# Designing a minibinder for a Rhodobacterales metal-binding protein

The target is a metal-binding protein from Rhodobacterales.

Target sequence: MRPEKGDAVISVCANCEGGVALYEALGALVGDEPLRLVPCMNACAQGGALAIREPGREAYLFGGVSAAMAPDLVTFLRLYRAAPKGRIEDARPMGALRHCLIGRIPA

Starting binder: NTIELSGDLEDDEDIEEYIKELSKLFKYLDGKKNGMALKFKFKGKDYILTVEPYPGDLVNALLVEKNDYDNIKYTSKYKPLKEAIKEAIKKLQ

The two are predicted to dock like this:
Amino acid sequence: MRPEKGDAVISVCANCEGGVALYEALGALVGDEPLRLVPCMNACAQGGALAIREPGREAYLFGGVSAAMAPDLVTFLRLYRAAPKGRIEDARPMGALRHCLIGRIPA
Amino acid sequence: NTIELSGDLEDDEDIEEYIKELSKLFKYLDGKKNGMALKFKFKGKDYILTVEPYPGDLVNALLVEKNDYDNIKYTSKYKPLKEAIKEAIKKLQ
Repeated sequence: MRPEKGDAVISVCANCEGGVALYEALGALVGDEPLRLVPCMNACAQGGALAIREPGREAYLFGGVSAAMAPDLVTFLRLYRAAPKGRIEDARPMGALRHCLIGRIPA
Repeated sequence: NTIELSGDLEDDEDIEEYIKELSKLFKYLDGKKNGMALKFKFKGKDYILTVEPYPGDLVNALLVEKNDYDNIKYTSKYKPLKEAIKEAIKKLQ
């Protein structure tokens, strides 16, 4: 069986304002999670853009994410990994990050 | 909730009628707090439009081409539903 294209579970937009800082802050917290810095996601108008996806699970796009929200993203990842098909039903544990959700794309 | 519409949208008049139908369908199906994804075809390409509800009858919207999630066509935050749909569909014209 061929591997999926790319190994990234988490993609952070390098060209968005604050994206490199977000990437660095998140990397310090999620050491064993796949984390990628990508050149452009065409979502920079919303600020710090970050996508999370896994094959067979819903994909999440966040915008306006700051480096200070990195702990909330760690909480998101735990909920995402535990949720059936990646669908999180209760977003309250994610704090301010829940207000950054742009969209959820069906598997 | 995922809704797939049949047929291709090919001109401006089709798109205006489509915006009206999408607005009715979304309001009917998403009177609650759940987001929705709408799959449709436009000029031979497959698209997904998602909307996430927010307080004050506002939504966040995302438009992507199917299987090309790195090439986002439209995003918006905190806009009325009809405005978000109109702006998203205009990116395809």

Every structure and every change in binding described here was predicted by computer, not measured.

## A37S

The A37S variant was predicted to lose affinity, so the starting binder remained the best design so far. Ala37, on the binder's second strand, had rested against target Pro106. With serine, the complex could not be placed reliably, leaving no contacts to compare. A polar hydroxyl may be a poor partner for proline's nonpolar ring.

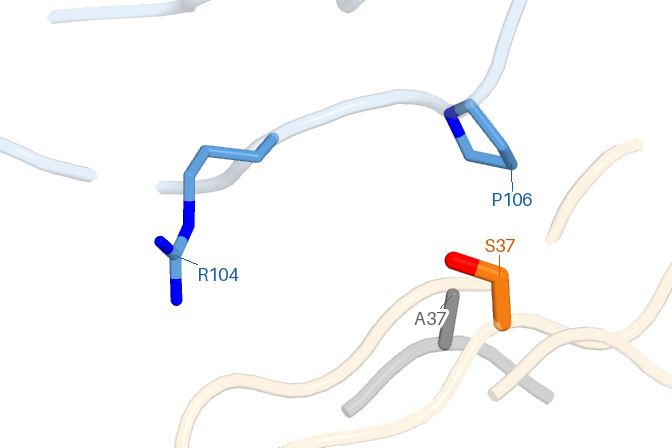
A37S near target Arg104 and Pro106, with the old side chain in gray, the new one in orange and target residues in blue. Dashes in these pictures mark polar contacts in a single prediction; the text goes by what most predictions agree on, which may be fewer bonds.

## A37E

With A37E, engagement with the target likely faded sharply, and alanine stayed. Again the model offered no trustworthy arrangement of the complex. Glutamate is both larger than alanine and charged, so together with serine it suggested that the spot facing target Pro106 prefers something small and nonpolar.

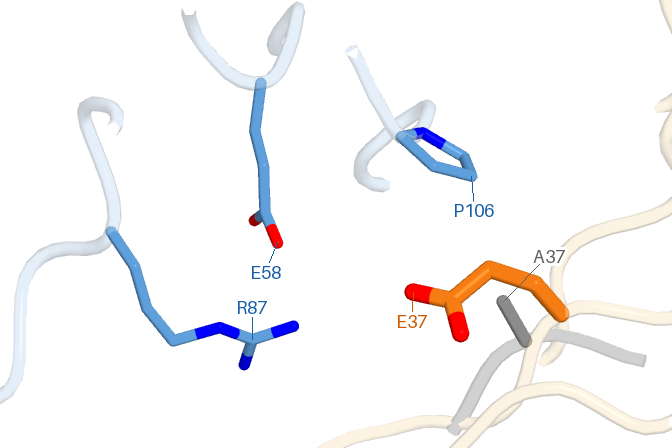
A37E near target Glu58, Arg87 and Pro106.

## T75V

The binder was altered by T75V. Its predicted grip stayed about the same, and the substitution was not kept. Thr75, on the fifth strand, had hydrogen-bonded to target Gln46 and lain against both Gln46 and Ile102. Valine, similar in shape but lacking the hydroxyl, gave up the bond, kept the packing and added target Ala43. Shape seemed to matter more here than polarity.

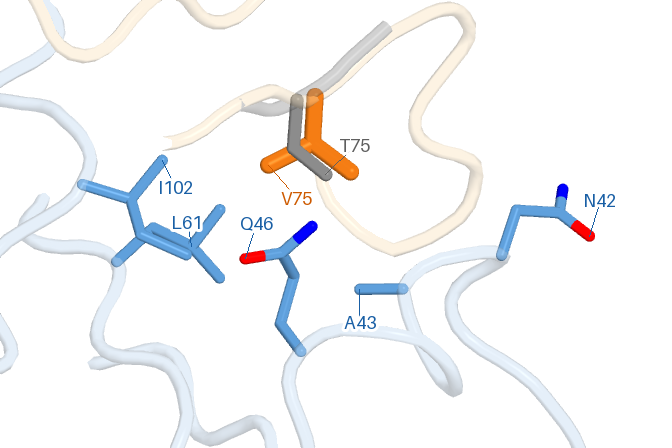
T75V with target Asn42, Ala43, Gln46, Leu61 and Ile102.

## E52D

The E52D variant was expected to bind more weakly and was set aside. Glu52, on the third strand, had touched target Leu101 and Gly103, bonded to the backbone of Arg104 and formed a salt bridge with its side chain. The shorter aspartate retained only the salt bridge. Binder Asn60, Thr75 and Lys77 also slipped off target Ile102, although a few contacts formed elsewhere. Charge alone apparently could not replace glutamate's reach.

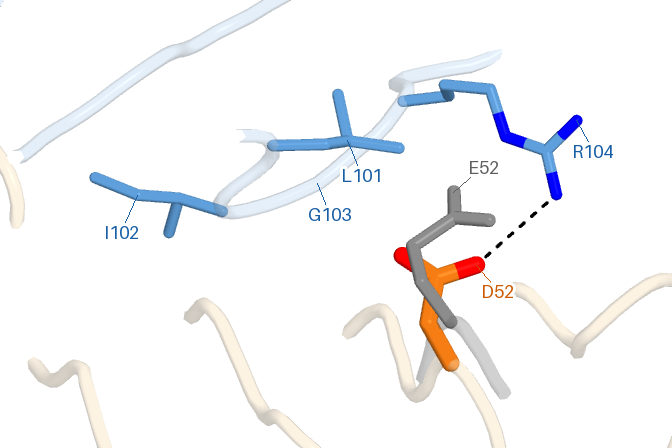
E52D with target Leu101, Ile102, Gly103 and Arg104.

## K77M

With K77M, engagement likely intensified, making this the best design so far. Lys77, on the fifth strand, had lain against target Gln46 and Ile102. Methionine held both and also reached Cys100. It is flexible like lysine but has no charged tip, which plausibly let it settle closer to this partly nonpolar patch in this version of the binder. Met77 was carried forward.

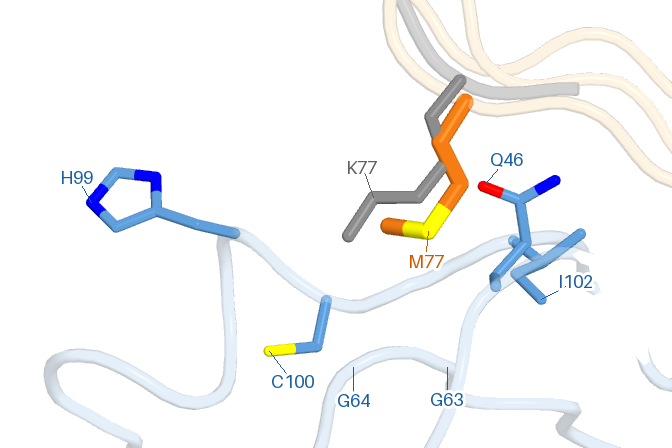
K77M among target Gln46, Gly63, His99, Cys100 and Ile102.

## D70E

Next came D70E, which left the modelled grip much as it was. Asp70, in a binder loop, had formed a salt bridge with target Arg53, and the longer glutamate paired with target Arg36 instead. Trading one arginine for another looked like an even exchange, and aspartate stayed.

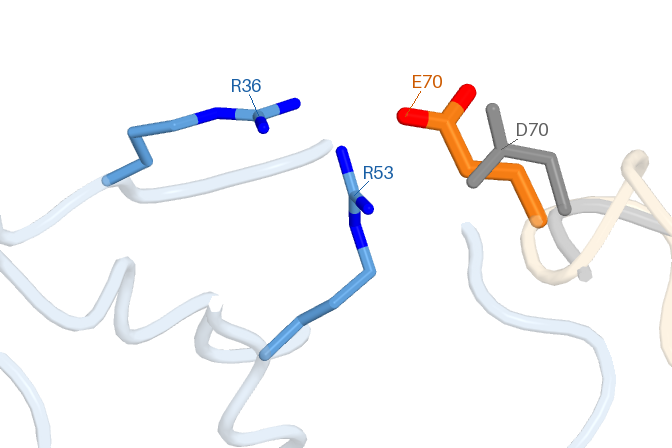
D70E with target Arg36 and Arg53.

## Y78F

The Y78F variant was predicted to match the affinity of the best design so far and was not adopted. Tyr78, on the fifth strand, had hydrogen-bonded to the backbone of target His99. Phenylalanine lacks the hydroxyl and only grazed that residue, suggesting that the bond contributed little.

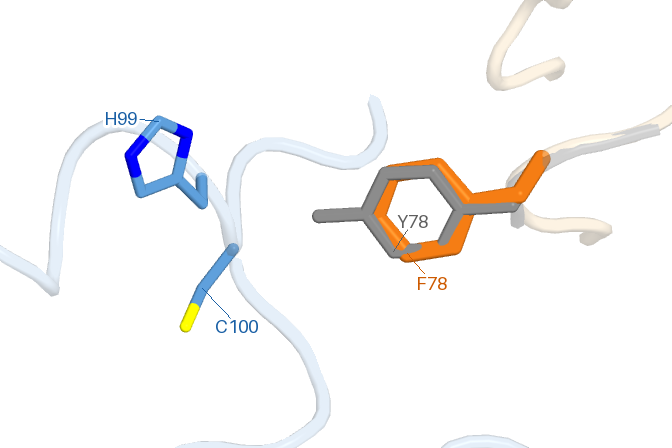
Y78F beside target His99 and Cys100.

## G35D

With G35D, engagement likely fell steeply, so glycine stayed. Gly35, in a binder loop, had only brushed target Arg104. Aspartate made salt bridges to target Arg87 and Arg104, but the hydrogen bonds from binder Asn34 to Arg104 and from binder Tyr54 to target Leu101 disappeared. Glycine permits backbone shapes that other residues resist, so loop strain may have outweighed the attractive charge pairing.

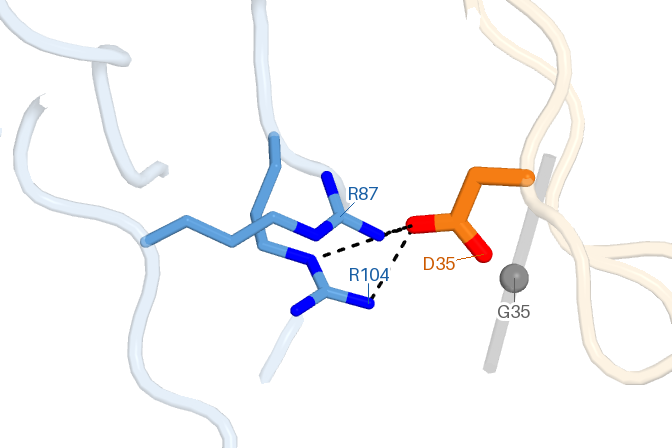
G35D with target Arg87 and Arg104.

## N60Y

The binder was altered by N60Y. Its computed grip loosened greatly, and the substitution was dropped. Asn60, on the fourth strand, had hydrogen-bonded to the backbone of target Leu101 and nestled against Ile102. Tyrosine hardly touched either, and binder Glu52 and Tyr54 lost their hold on Leu101 too. The long ring, with its polar group at the far end, probably could not make the short-range bond and disturbed its neighbours.

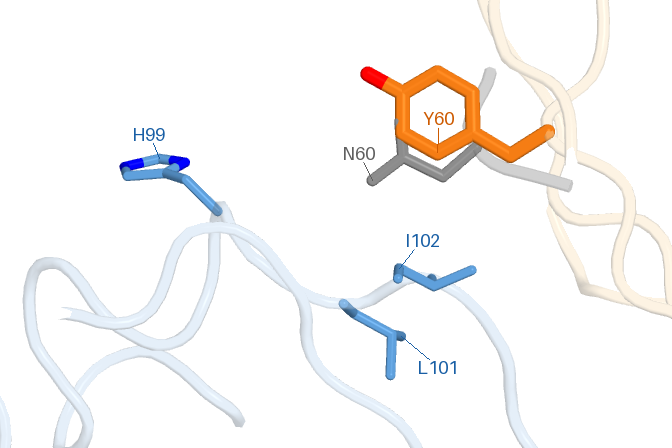
N60Y near target His99, Leu101 and Ile102.

## Y69W

The Y69W variant was expected to bind about as well as the best design so far, and tyrosine was retained. Tyr69, in a binder loop, had leaned on target Arg53 and Ile105, with its backbone also bonding to Arg53. Tryptophan spread further, onto target Ala59, Tyr60 and Leu61, but that bond was lost, as was the one from binder Asn34 to target Arg104. The gains and losses may have cancelled.

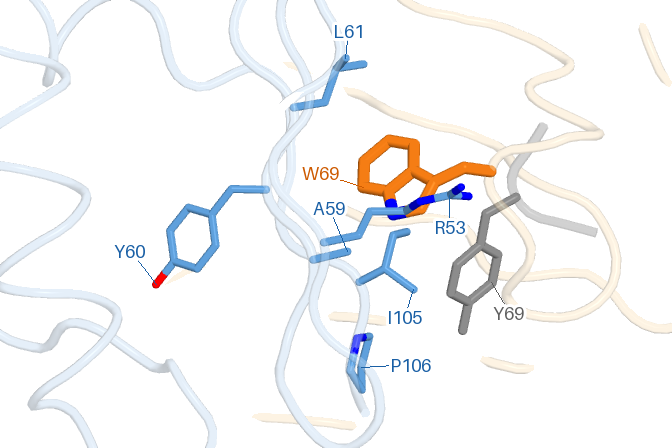
Y69W with target Arg53, Ala59, Tyr60, Leu61 and Ile105.

## Y54K

With Y54K, engagement likely held steady, and the substitution was not kept. Tyr54, on the third strand, had hydrogen-bonded to the backbone of target Leu101. Lysine merely skimmed target His99, and binder Tyr78 lost its bond to that residue. Apparently neither bond was essential, so losing the Tyr54 bond was unlikely to explain the earlier drops by itself.

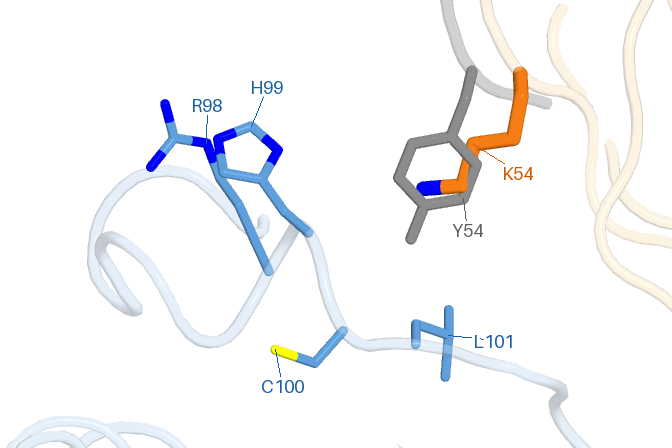
Y54K near target Arg98, His99, Cys100 and Leu101.

## S76Y

Introducing S76Y loosened the predicted grip, so serine stayed. Ser76, on the fifth strand, had sat only lightly against target Gln46 and Ile102, and tyrosine found no lasting partner. Next door, binder Met77 lost target Cys100 and Tyr78 lost its bond to His99, while binder Lys39 picked up target Pro106. The bulky ring may have acted indirectly by shifting the strand.

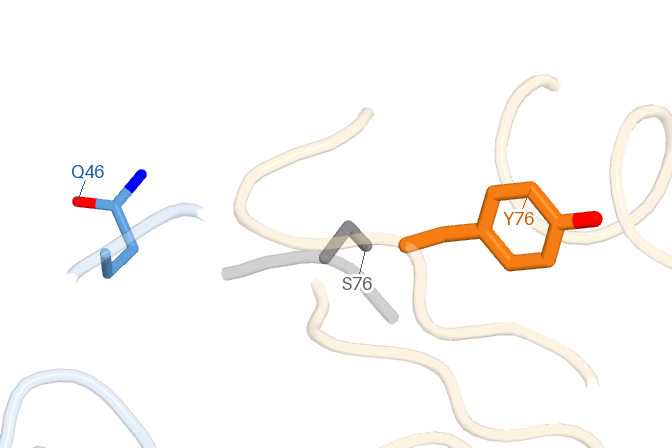
S76Y near target Gln46.

## S76P

The S76P variant was predicted to lose a great deal of affinity and was discarded. Proline also gave up serine's faint contacts. The same Met77 and Tyr78 interactions vanished, along with the bond from binder Tyr54 to target Leu101, despite some new packing elsewhere. Proline has no backbone NH and fits poorly into strands, so both substitutions pointed to a role for this position in holding its neighbours in place.

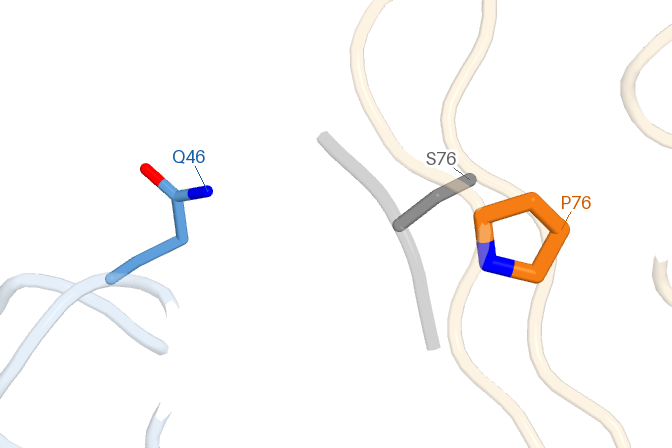
S76P near target Gln46.

## N34D

With N34D, engagement likely changed little, and asparagine stayed. Asn34, in a binder loop, had used its backbone to hydrogen-bond to target Arg104. Aspartate replaced that bond with salt bridges to target Arg87 and Arg104. As at position 35, pairing with these arginines brought no net benefit, perhaps because charges give up favorable contact with water when they pair.

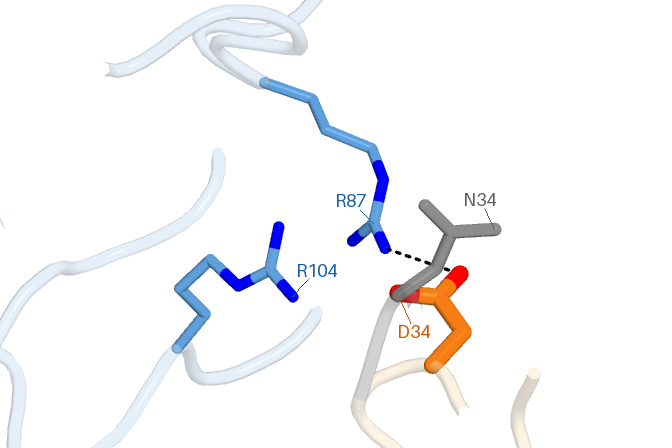
N34D with target Arg87 and Arg104.

## K33W

The binder was altered by K33W. Its predicted grip tightened, and this became the best design so far, with Trp33 carried forward alongside Met77.

Lys33, in a binder loop, had made no consistent contact with the target. Tryptophan settled among target Tyr60, Phe62, Phe76, Ile88, Ala91, Met94, Arg98 and Leu101, and hydrogen-bonded to the backbone of Arg98. Its own backbone bonded to target Glu89 and Arg104, while binder Gly31 gained a backbone bond to target Ala91.

The gain probably came from burying a large ring in a mostly hydrophobic pocket while giving the ring's NH a partner. That apparently outweighed the loss of binder Glu52's salt bridge and Asn34's backbone bond, both to target Arg104.

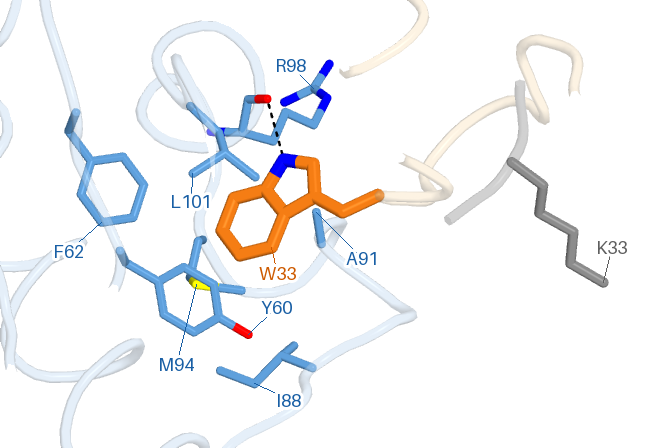
K33W with target Tyr60, Phe62, Ile88, Ala91, Met94, Arg98 and Leu101, with the old binder laid onto the new pose.

## K32L

The K32L variant was expected to keep about the same affinity and was not taken forward. Binder Lys32 had made only glancing contact with target Glu89 and Ala91, and leucine was similarly distant from Glu89 and Asp90. Even right beside Trp33, a hydrophobic side chain seemed to offer little without a pocket to enter.

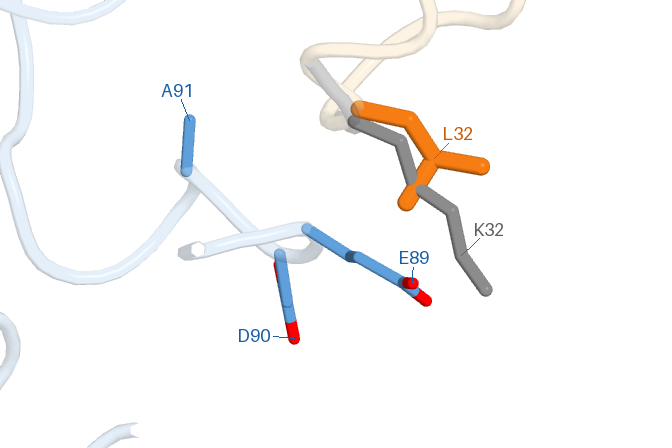
K32L near target Glu89, Asp90 and Ala91.

## N60H

With N60H, engagement likely remained level, and asparagine stayed. Histidine preserved Asn60's hydrogen bond to the backbone of target Leu101 and its contact with Ile102, and also leaned on Leu101. A ring was therefore tolerated here. Unlike tyrosine, histidine carries a polar group at roughly asparagine's reach, which may explain the difference.

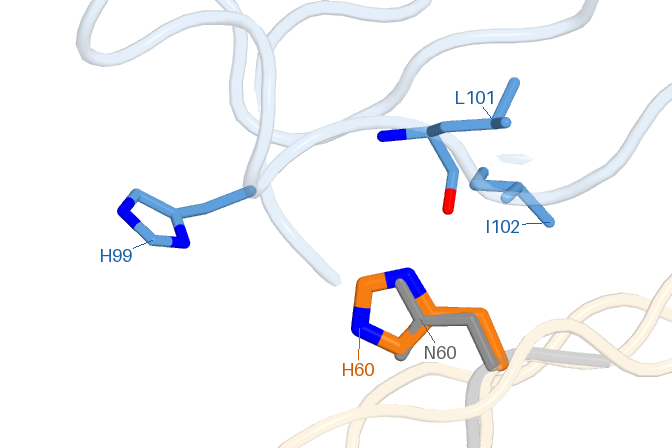
N60H with target His99, Leu101 and Ile102.

## I72T

Introducing I72T left the computed grip essentially unchanged, and isoleucine was retained. Ile72, in a binder loop, had packed against target Leu61 while its backbone bonded to Asn42. Threonine kept that bond but swapped the packing for a hydrogen bond to the backbone of target Met41. Binder Thr75 also gained one to the backbone of Asn42. The polar contacts seemed to compensate for the lost nonpolar one.

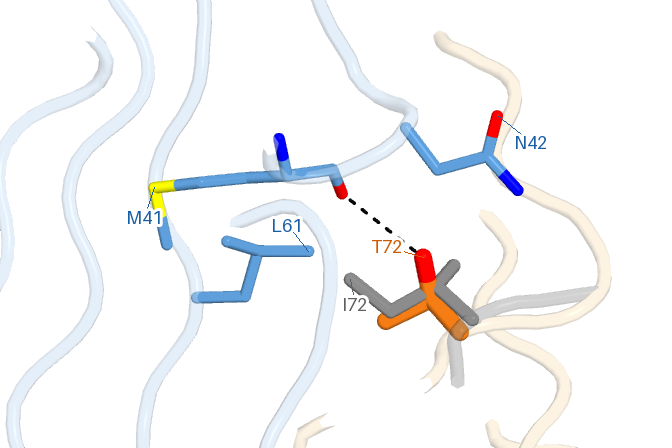
I72T with target Met41, Asn42 and Leu61.

## M77K

The M77K variant was predicted to bind about as well as the best design so far, so methionine stayed. Binder Met77 had been touching target Gln46, Gly63, Cys100 and Ile102, and the restored lysine reached only Gln46 and Ile102. The contacts do not explain why undoing an earlier gain cost so little. Methionine may have mattered less once Trp33 anchored the complex.

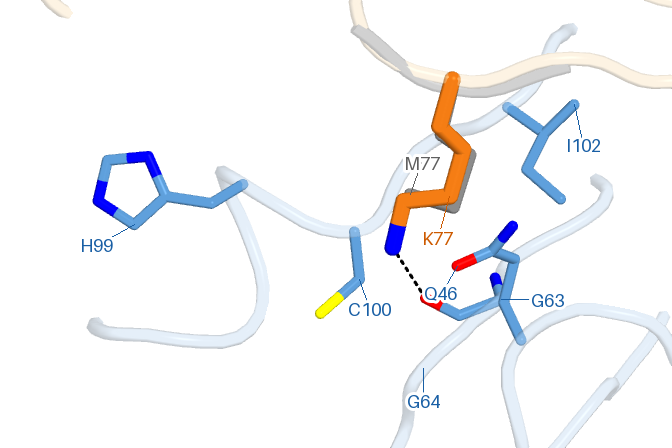
M77K among target Gln46, Gly63, His99, Cys100 and Ile102.

## The final design

The best design overall combined K33W and K77M. It was predicted to bind far better than the starting binder, and its interface was modelled with confidence.

Final binder: NTIELSGDLEDDEDIEEYIKELSKLFKYLDGKWNGMALKFKFKGKDYILTVEPYPGDLVNALLVEKNDYDNIKYTSMYKPLKEAIKEAIKKLQ

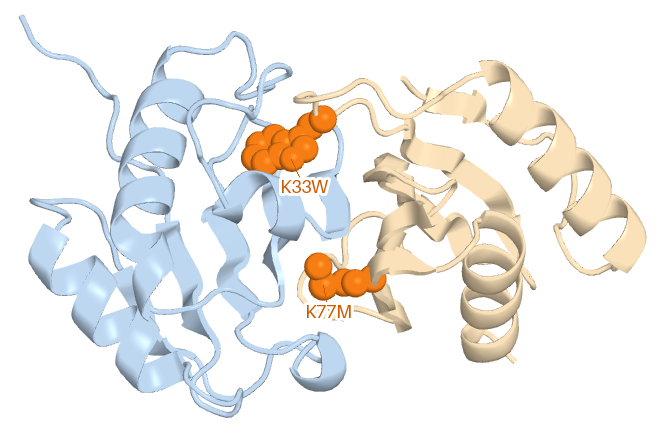
The whole final complex, with the target in pale blue, the binder in pale orange and the side chains that differ from the start as orange spheres.

## What this target wants from a binder

The predictions favor a large aromatic anchor at binder position 33, where tryptophan filled the pocket lined by target Tyr60, Phe62, Phe76, Ile88, Met94 and Leu101. Methionine at binder position 77, against target Cys100 and Ile102, helped before that anchor was present, though lysine did about as well afterwards.

Along the target's stretch from Leu101 to Pro106, the predictions favor a close fit: small, nonpolar alanine at binder position 37, glutamate rather than the shorter aspartate at 52, and a compact hydrogen-bonding residue such as asparagine or histidine at 60. Binder Leu62 and Val64 supplied nonpolar packing against target Ile105, but were never varied. Binder positions 32, 34, 54, 69, 70, 72, 75 and 78 each tolerated the one alternative tried, with no clear gain.

The predictions argue against serine or glutamate at binder position 37, tyrosine at 60, aspartate in place of Gly35, and tyrosine or proline in place of Ser76. The last two positions hardly touched the target, but probably supported residues that did. Extra salt bridges to target Arg87 and Arg104 never improved predicted binding, and both gains came from replacing a lysine with a hydrophobic side chain that reached more of the target.